The target is a RidA family protein from Actinomadura madurae.

Target sequence: MKRQRIRRDRDRRLRCSASGMRVVDALAPAGSDQQPPPVLHITSPEAAPIINNTPEHPNGPGARWSRQLPTREGHPVTLEFINPENLPTPPTYTHVVVATGNTMVFIAGQEPEDAQGGLVGAGDLAAQARKVFANLGHALAAASTRPDRVVKITIYVVGHRPEYLPVIEQARLSLFGDHRPADSLVGVETLSRPEYLIEVDAIAVSDV

Starting minibinder sequence: MRRVRLERVSDDILRADIYDEDGEGRPLLTLELRMPRALVEFFLSLAERYPDEDVIRALEFYAKNFFLP

Folding the sequences together gives this model.
């Protein structure tokens, strides 16, 4: 386990605005040996939807499990989730998803737009991320399929940096919850319009 | 580069102790962050895969995006 040295940002202050978040100062003066370190209590003012926290899938080395999903129309949809023991344990995705079903569904990259093509969340990655995953949900519904039938996603992030990962994960959780498709996240220079910060496409299966 | 130690305090509370570049002694700052359980788990997994400075920047970016003026 490696710990790297970190410089504290002394100029940052954090404020609680609405929805029960406490306001505390973010920094304490350095150099006082009689002063306890500051503790900040920060609560998200817009909590993510409650995610089912009962694990449905094992997620460890050599994990293999499958889900046969009920259908109205006949043939079952089966997803098999495989994390081989010679690959690292993934935090939010599955290395391999094997799908059996009647119909493949290919979903174009979803952009942070409302139904009229208006941008949602200019300059705001979190708002755009929520919107593209919501739009992915709309596309799945239009194809008569569901989030738990998604096999693979690709997430495109303009100028991606690791610090964006939790905001993107919160948006992914809002659609997928415990479902973990195969996943690629890639940084890109720009998307089809310069104001778009994130885009997501998907491959799913359907029972119709 | 700053150092950070993460600890799950409860199902929905993540503690982050932030240290200067030595990574020793008293923390310069301690954060207790309430977030969904899955996101607490995600931050803990992030700390296993990324340098401390990236983890701290992720905490800061997350907090910035969820504060209202």
């Amino acid at each position: 386990m490696k710990r790297q040295r970190i410089r504290r940002d002394r100029d940052r202050r954090l404020r609680c605005s609405a929805s029960g978040m406490r306001v505390v100062d973010a920094l304490a003066p350095a150099g006082s040996d009689q002063q306890p370190p500051p503790v900040l209590h920060i609560t998200s003012p817009e909590a993510a939807p409650i995610i089912n926290n009962t694990p449905e899938h094992p997620n460890g080395p050599g994990a293999r499990w499958s889900r046969q999903l009920p259908t109205r129309e006949g043939h079952p949809v089966t997803l098999e989730f495989i994390n081989p023991e010679n690959l690292p344990t993934p935090p939010t995705y599955t290395h391999v998803v094997v799908a059996t079903g009647n119909t493949m569904v290919f979903i174009a990259g979803q952009e942070p737009e409302d139904a009229q093509g208006g941008l949602v969340g200019a300059g705001d990655l979190a708002a755009q991320a929520r919107k593209v995953f919501a739009n992915l949900g709309h596309a799945l519904a239009a194809a008569s399929t569901r989030p738990d039938r998604v096999v693979k996603i690709t997430i495109y992030v303009v100028g991606h940096r690791p610090e964006y990962l939790p905001v993107i994960e919160q948006a992914r959780l809002s659609l997928f919850g415990d479902h973990r498709p195969a996943d690629s996240l890639v940084g890109v220079e720009t998307l089809s319009r310069p104001e778009y910060l994130i885009e997501v496409d998907a491959i799913a299966v359907s029972d119709v | 580069m700053r150092r950070v130690r993460l600890e799950r305090v409860s199902d929905d509370i993540l503690r982050a102790d932030i240290y200067d570049e030595d990574g020793e002694g008293r923390p310069l700052l301690t954060l207790e962050l309430r977030m969904p359980r899955a996101l607490v788990e995600f931050f803990l997994s992030l700390a296993e895969r990324y340098p401390d400075e990236d983890v701290i920047r992720a905490l800061e970016f997350y907090a910035k995006n969820f504060f209202l003026p």

All structures and binding outcomes here are computed predictions, not laboratory measurements.

Problem: What does R2Q+R37K, in the binder's opening loop and first helix, do to the starting design?

Solution: Computed binding stays about level. Position 2 has no steady target contact as either residue, and K37 gives up only the arginine's faint touch on target N53. The starting design remains the current lead.

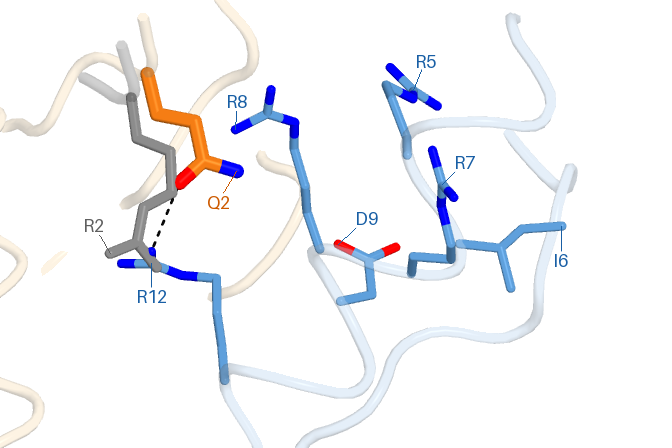
R2Q is shown near target R5, I6 and R7, with the old side chain gray, the new one orange and target residues blue. Dashes in these pictures mark polar contacts in a single prediction; the text counts only contacts that most of the models share.

Problem: How does the binder fare with R3K+L29K+R37Y, spread over two strands and the first helix?

Solution: There is little change in computed binding, and the edits are dropped. L29 rests against target P38 and L40, whereas none of the new residues finds a steady partner. The binder takes a different pose, which may mask the loss of that packing.

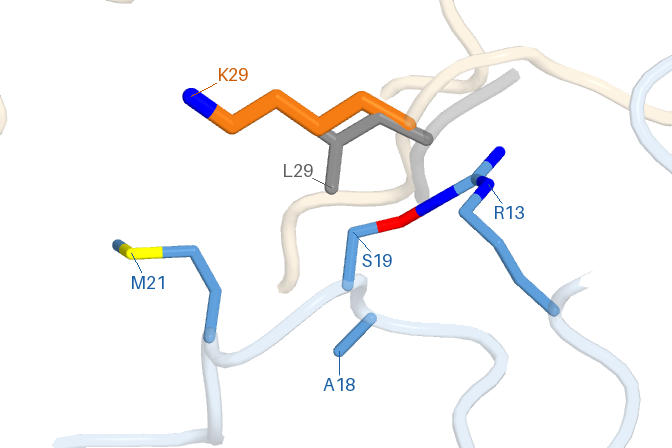
L29K appears with target R13, A18, S19 and M21, the old binder overlaid on the new pose.

Problem: What follows from L28Q+E53F, in the third strand and second helix?

Solution: Computed binding goes down sharply. F53 gains a contact with target P162, but Q28 loses the leucine's light touch on target P38. As the pose shifts, binder L29 leaves target P38 and L40, and binder T30 loses its backbone hydrogen bond to P38. Loosened strand pairing is a plausible cause, though either edit could be responsible.

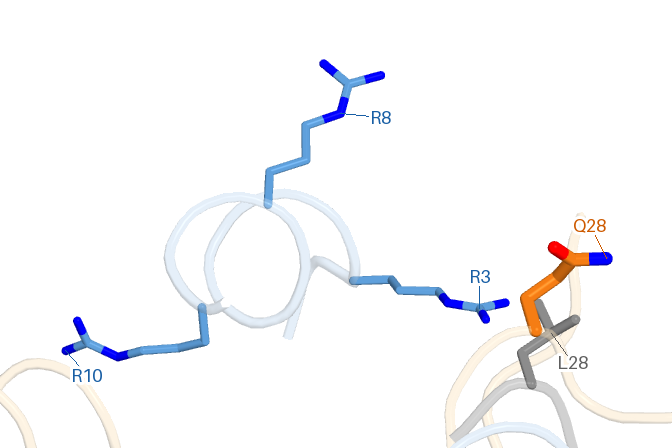
L28Q is drawn with target R3, R8 and R10.

Problem: Does M1E+P36D, which puts two acids into binder loops, make a difference?

Solution: Computed binding holds roughly steady, so the current lead stands. Position 1 makes no lasting contact either way. P36 only grazes target A48, while D36 lies against target I51, but in the shifted pose binder R34 and F61 lose target T43 and E163, respectively. These changes may cancel.

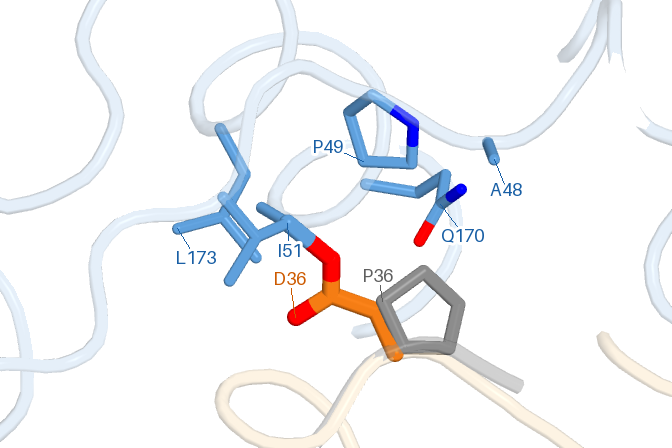
P36D is shown among target A48, P49, I51, Q170 and L173.

Problem: What comes of E21R+R49K+L68V, in two loops and the first helix?

Solution: The mutant about matches the current lead in computed binding and is set aside. Positions 21 and 68 have no steady partners before or after. The pose shifts and K49 lacks the arginine's contact with target P91, suggesting that this contact is dispensable.

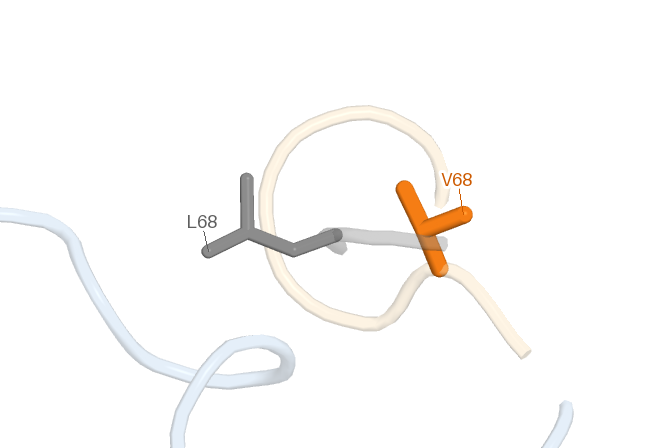
L68V is shown with the old binder overlaid on the new pose and no target residue near enough to draw.

Problem: How does A38Q+F42Y, both in the first helix, affect the design?

Solution: Computed binding goes up, and this mutant becomes the current lead. Q38 keeps the alanine's contact with target L173, and its longer, polar side chain adds a hydrogen bond to target D178. Y42 retains the ring's packing against target T92, L165, P166 and E169 and also reaches P91.

Extending contacts while preserving the old ones seems to outweigh some packing lost by binder L46 and F61 as the pose shifts. Neither edit can be credited alone.

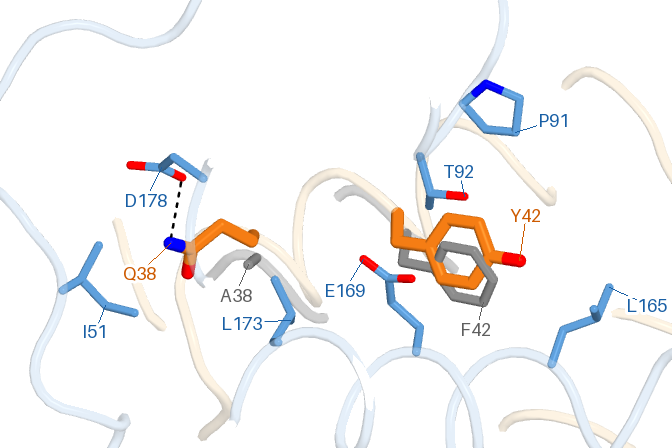
A38Q+F42Y is drawn with target P91, T92, L165, E169, L173 and D178.

Problem: What happens with F61H+L68S, in the second helix and the tail?

Solution: Computed binding goes down. H61 still meets target Y164 and V167, but trades target L125 for E163, and binder F66 loses target V167. Position 68 has no steady contact in either form, so the likelier explanation is that this largely hydrophobic patch prefers phenylalanine to a smaller, polar ring.

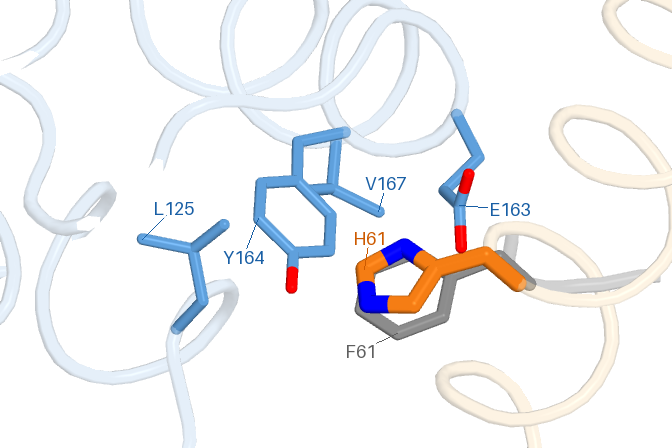
F61H appears beside target L125, E163, Y164 and V167.

Problem: Where does E60P+K64D+F66I, all in the second helix, take the design?

Solution: Computed binding goes far down, and the binder cannot be placed reliably. In the current lead, F66 sits against target A126, V167 and Q170, while E60 and K64 lack steady contacts. There are no trustworthy new contacts to compare, but proline, which cannot donate a backbone hydrogen bond, may disrupt the helix.

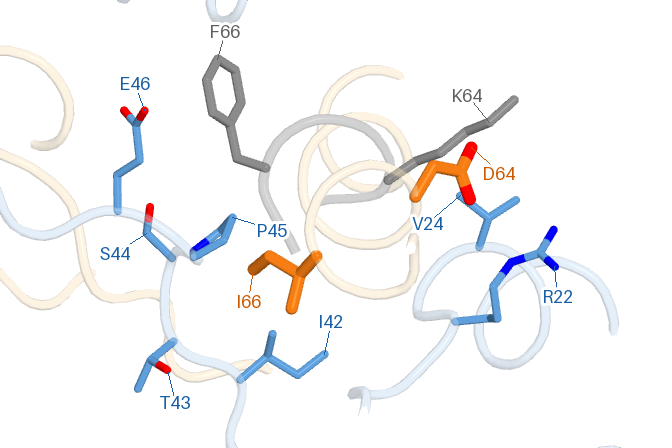
K64D+F66I is overlaid on the earlier design's pose, near target R22, V24, I42 and S44.

Problem: What is the effect of L33F+F43H, in the third strand and first helix?

Solution: This pair sends computed binding down. Position 33 still meets target I42 and position 43 still meets target P166, so their contacts do not explain the drop. Elsewhere, binder L39 loses target P166 and binder F66 loses target V167. A polar histidine may be a poorer neighbor for the nonpolar proline ring.

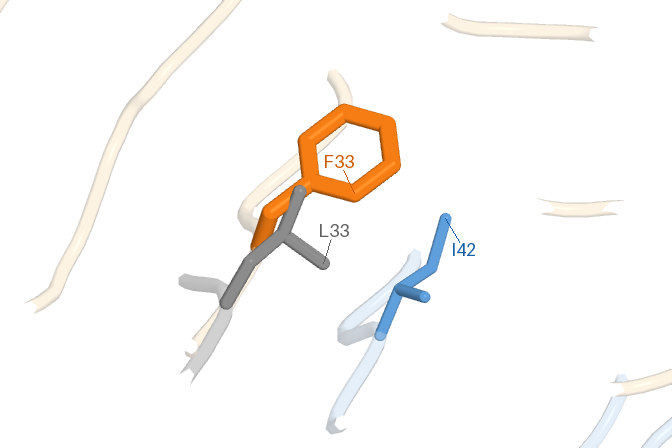
L33F is shown with target I42.

Problem: How does the design respond to R57N+Y62H in the second helix?

Solution: Its computed binding goes down. N57 keeps contact with target E163 and removes a positive charge near target R161, which ought to help. However, Y62 lies against target P166 and Q170 and hydrogen-bonds to Q170, whereas the shorter H62 merely brushes them. Losing the tyrosine's reach probably costs more than the charge relief returns.

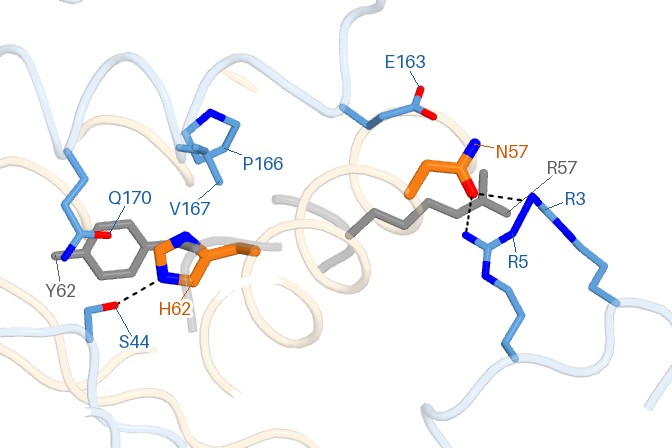
R57N+Y62H is drawn with target E163, P166, V167 and Q170.

Problem: What does L39M+A58M+F66I, across both helices, bring?

Solution: Computed binding moves up, making this the current lead. M39 keeps the leucine's partners, target P166, E169, Q170 and L173. M58 adds target P162 to the alanine's E163 and P166, while I66 holds target V167 and Q170 but releases A126.

Binder F61 and Y62 gain packing as L46, D54 and R57 lose some. Flexible methionines may fit the target helix more closely, though the three effects cannot be separated. F66I is tolerated here, which points to E60P or K64D in the earlier collapse.

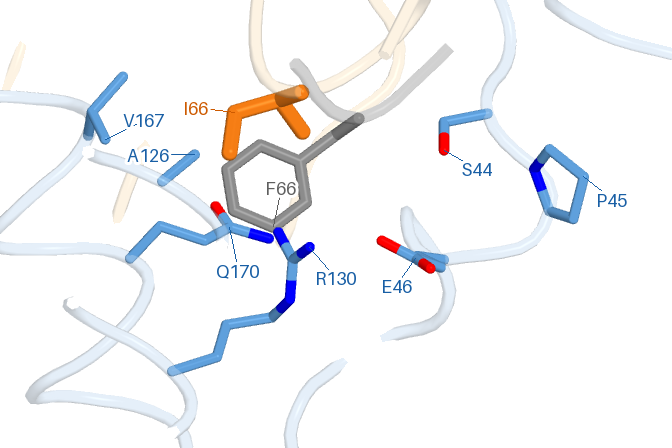
F66I appears with target S44, A126, R130, V167 and Q170.

Problem: How does D54T+F67L, at opposite ends of the second helix, turn out?

Solution: Computed binding goes up, and both edits join the current lead. The local contacts hardly explain it: T54 only skims target P162, and L67 gives up the phenylalanine's packing against target I42 and S44. Binder R37 gains a hydrogen bond to the backbone of target N53, so the benefit may be indirect.

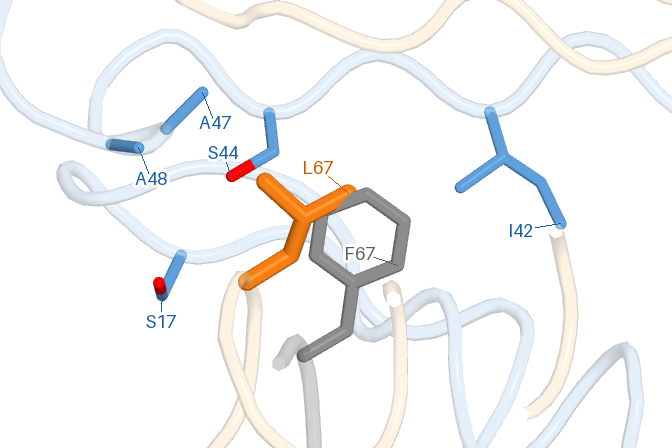
F67L is shown near target S17, I42, S44, A47 and A48.

Problem: What results from R34E+P36S, in the third strand and the following loop?

Solution: Computed binding is essentially unchanged, and neither edit is kept. R34 just grazes target S44, whereas E34 pairs its backbone with target I42 and rests against T43. S36 exchanges the proline's packing against target Q170 for glancing contacts, perhaps offsetting that gain.

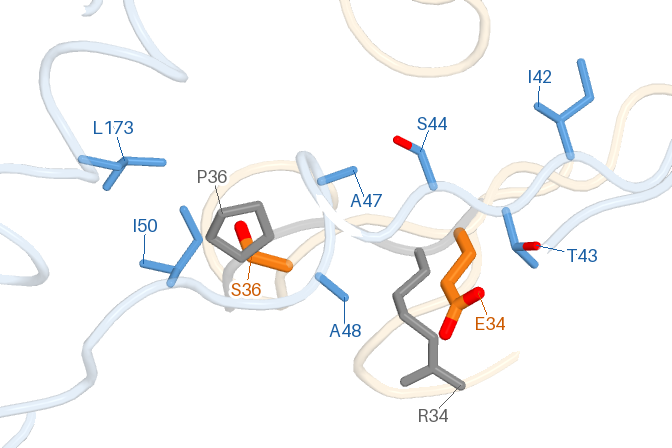
R34E+P36S is drawn with target I42, T43, S44, A47, I50 and L173.

Problem: How does T30L+M58H+K64F, in the third strand and second helix, compare with the current lead?

Solution: Computed binding goes down steeply, though the edited sites reveal little. L30 preserves the contacts with target V39 and L40, and F64 loses only a faint touch on target V24. H58 keeps the methionine's partners and even hydrogen-bonds to the backbone of target P162.

The damage may come from the shifted pose, which takes binder Y42 off target P91 and L165 and breaks the bond from binder R37 to target N53.

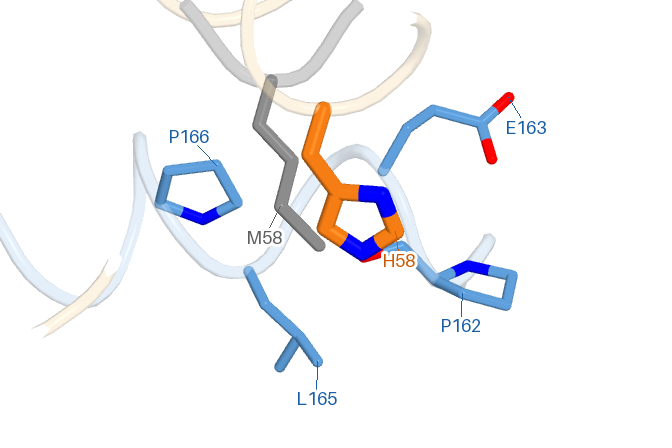
M58H appears beside target P162, E163, L165 and P166.

Problem: What does D12V+I66Y, in a loop and the second helix, do?

Solution: Computed binding goes down, and the mutant is discarded. V12 only brushes target P49. Y66 keeps target V167 and Q170, adds A126, and forms hydrogen bonds with target S44 and V167. Yet the pose shifts, separating binder L29 from target L40 and binder R37 from target N53. Accommodating the larger ring may cost more than it earns locally.

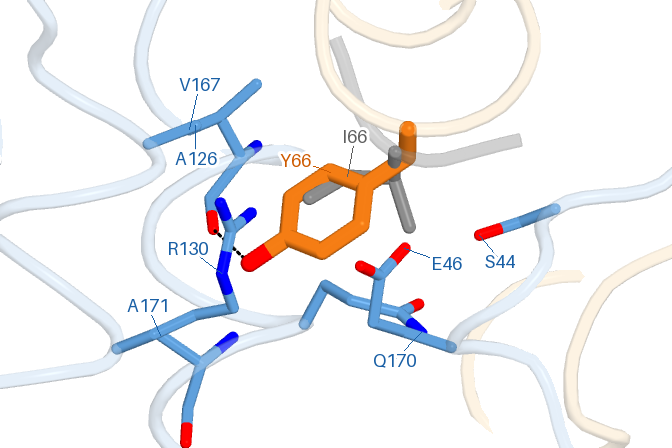
I66Y is shown with target S44, A126, R130, V167 and Q170.

The best design overall carries A38Q+L39M+F42Y+D54T+A58M+F66I+F67L. Its computed binding is far above that of the start, and its interface is predicted with confidence.

Final sequence: MRRVRLERVSDDILRADIYDEDGEGRPLLTLELRMPRQMVEYFLSLAERYPDETVIRMLEFYAKNILLP

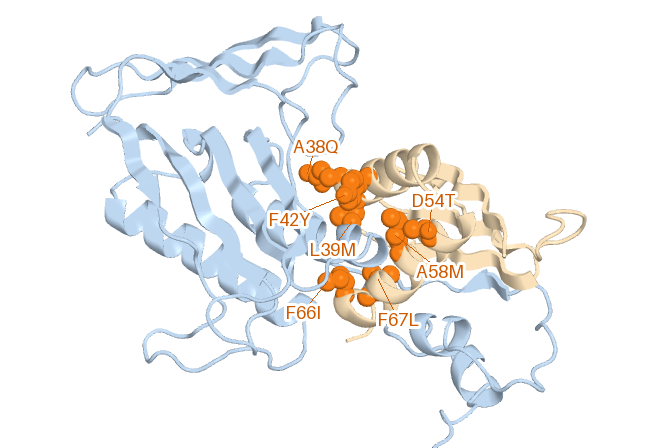
The whole final complex has the target in pale blue and the binder in pale orange, with side chains that differ from the start as orange spheres.

The predictions favor a binder that covers the target helix from P162 to L173 with hydrophobic and aromatic side chains. On the binder, that means methionines at 39 and 58, phenylalanines at 43 and 61, and a compact isoleucine at 66. Tyrosine suits 42, where it reaches target P91, and 62, where it hydrogen-bonds to target Q170. Long polar side chains suit 37 and 38, with arginine forming a salt bridge and glutamine a hydrogen bond to target D178. Binder T30 and E32 supply a second anchor through backbone bonds to target L40 and I42.

The predictions disfavor mutants that put histidine at 43, 58, 61 or 62, place proline inside the second helix, or loosen the strand pairing. Because the edits come in groups, these preferences are inferences. A new local contact appears worthwhile only when the rest of the interface largely stays seated.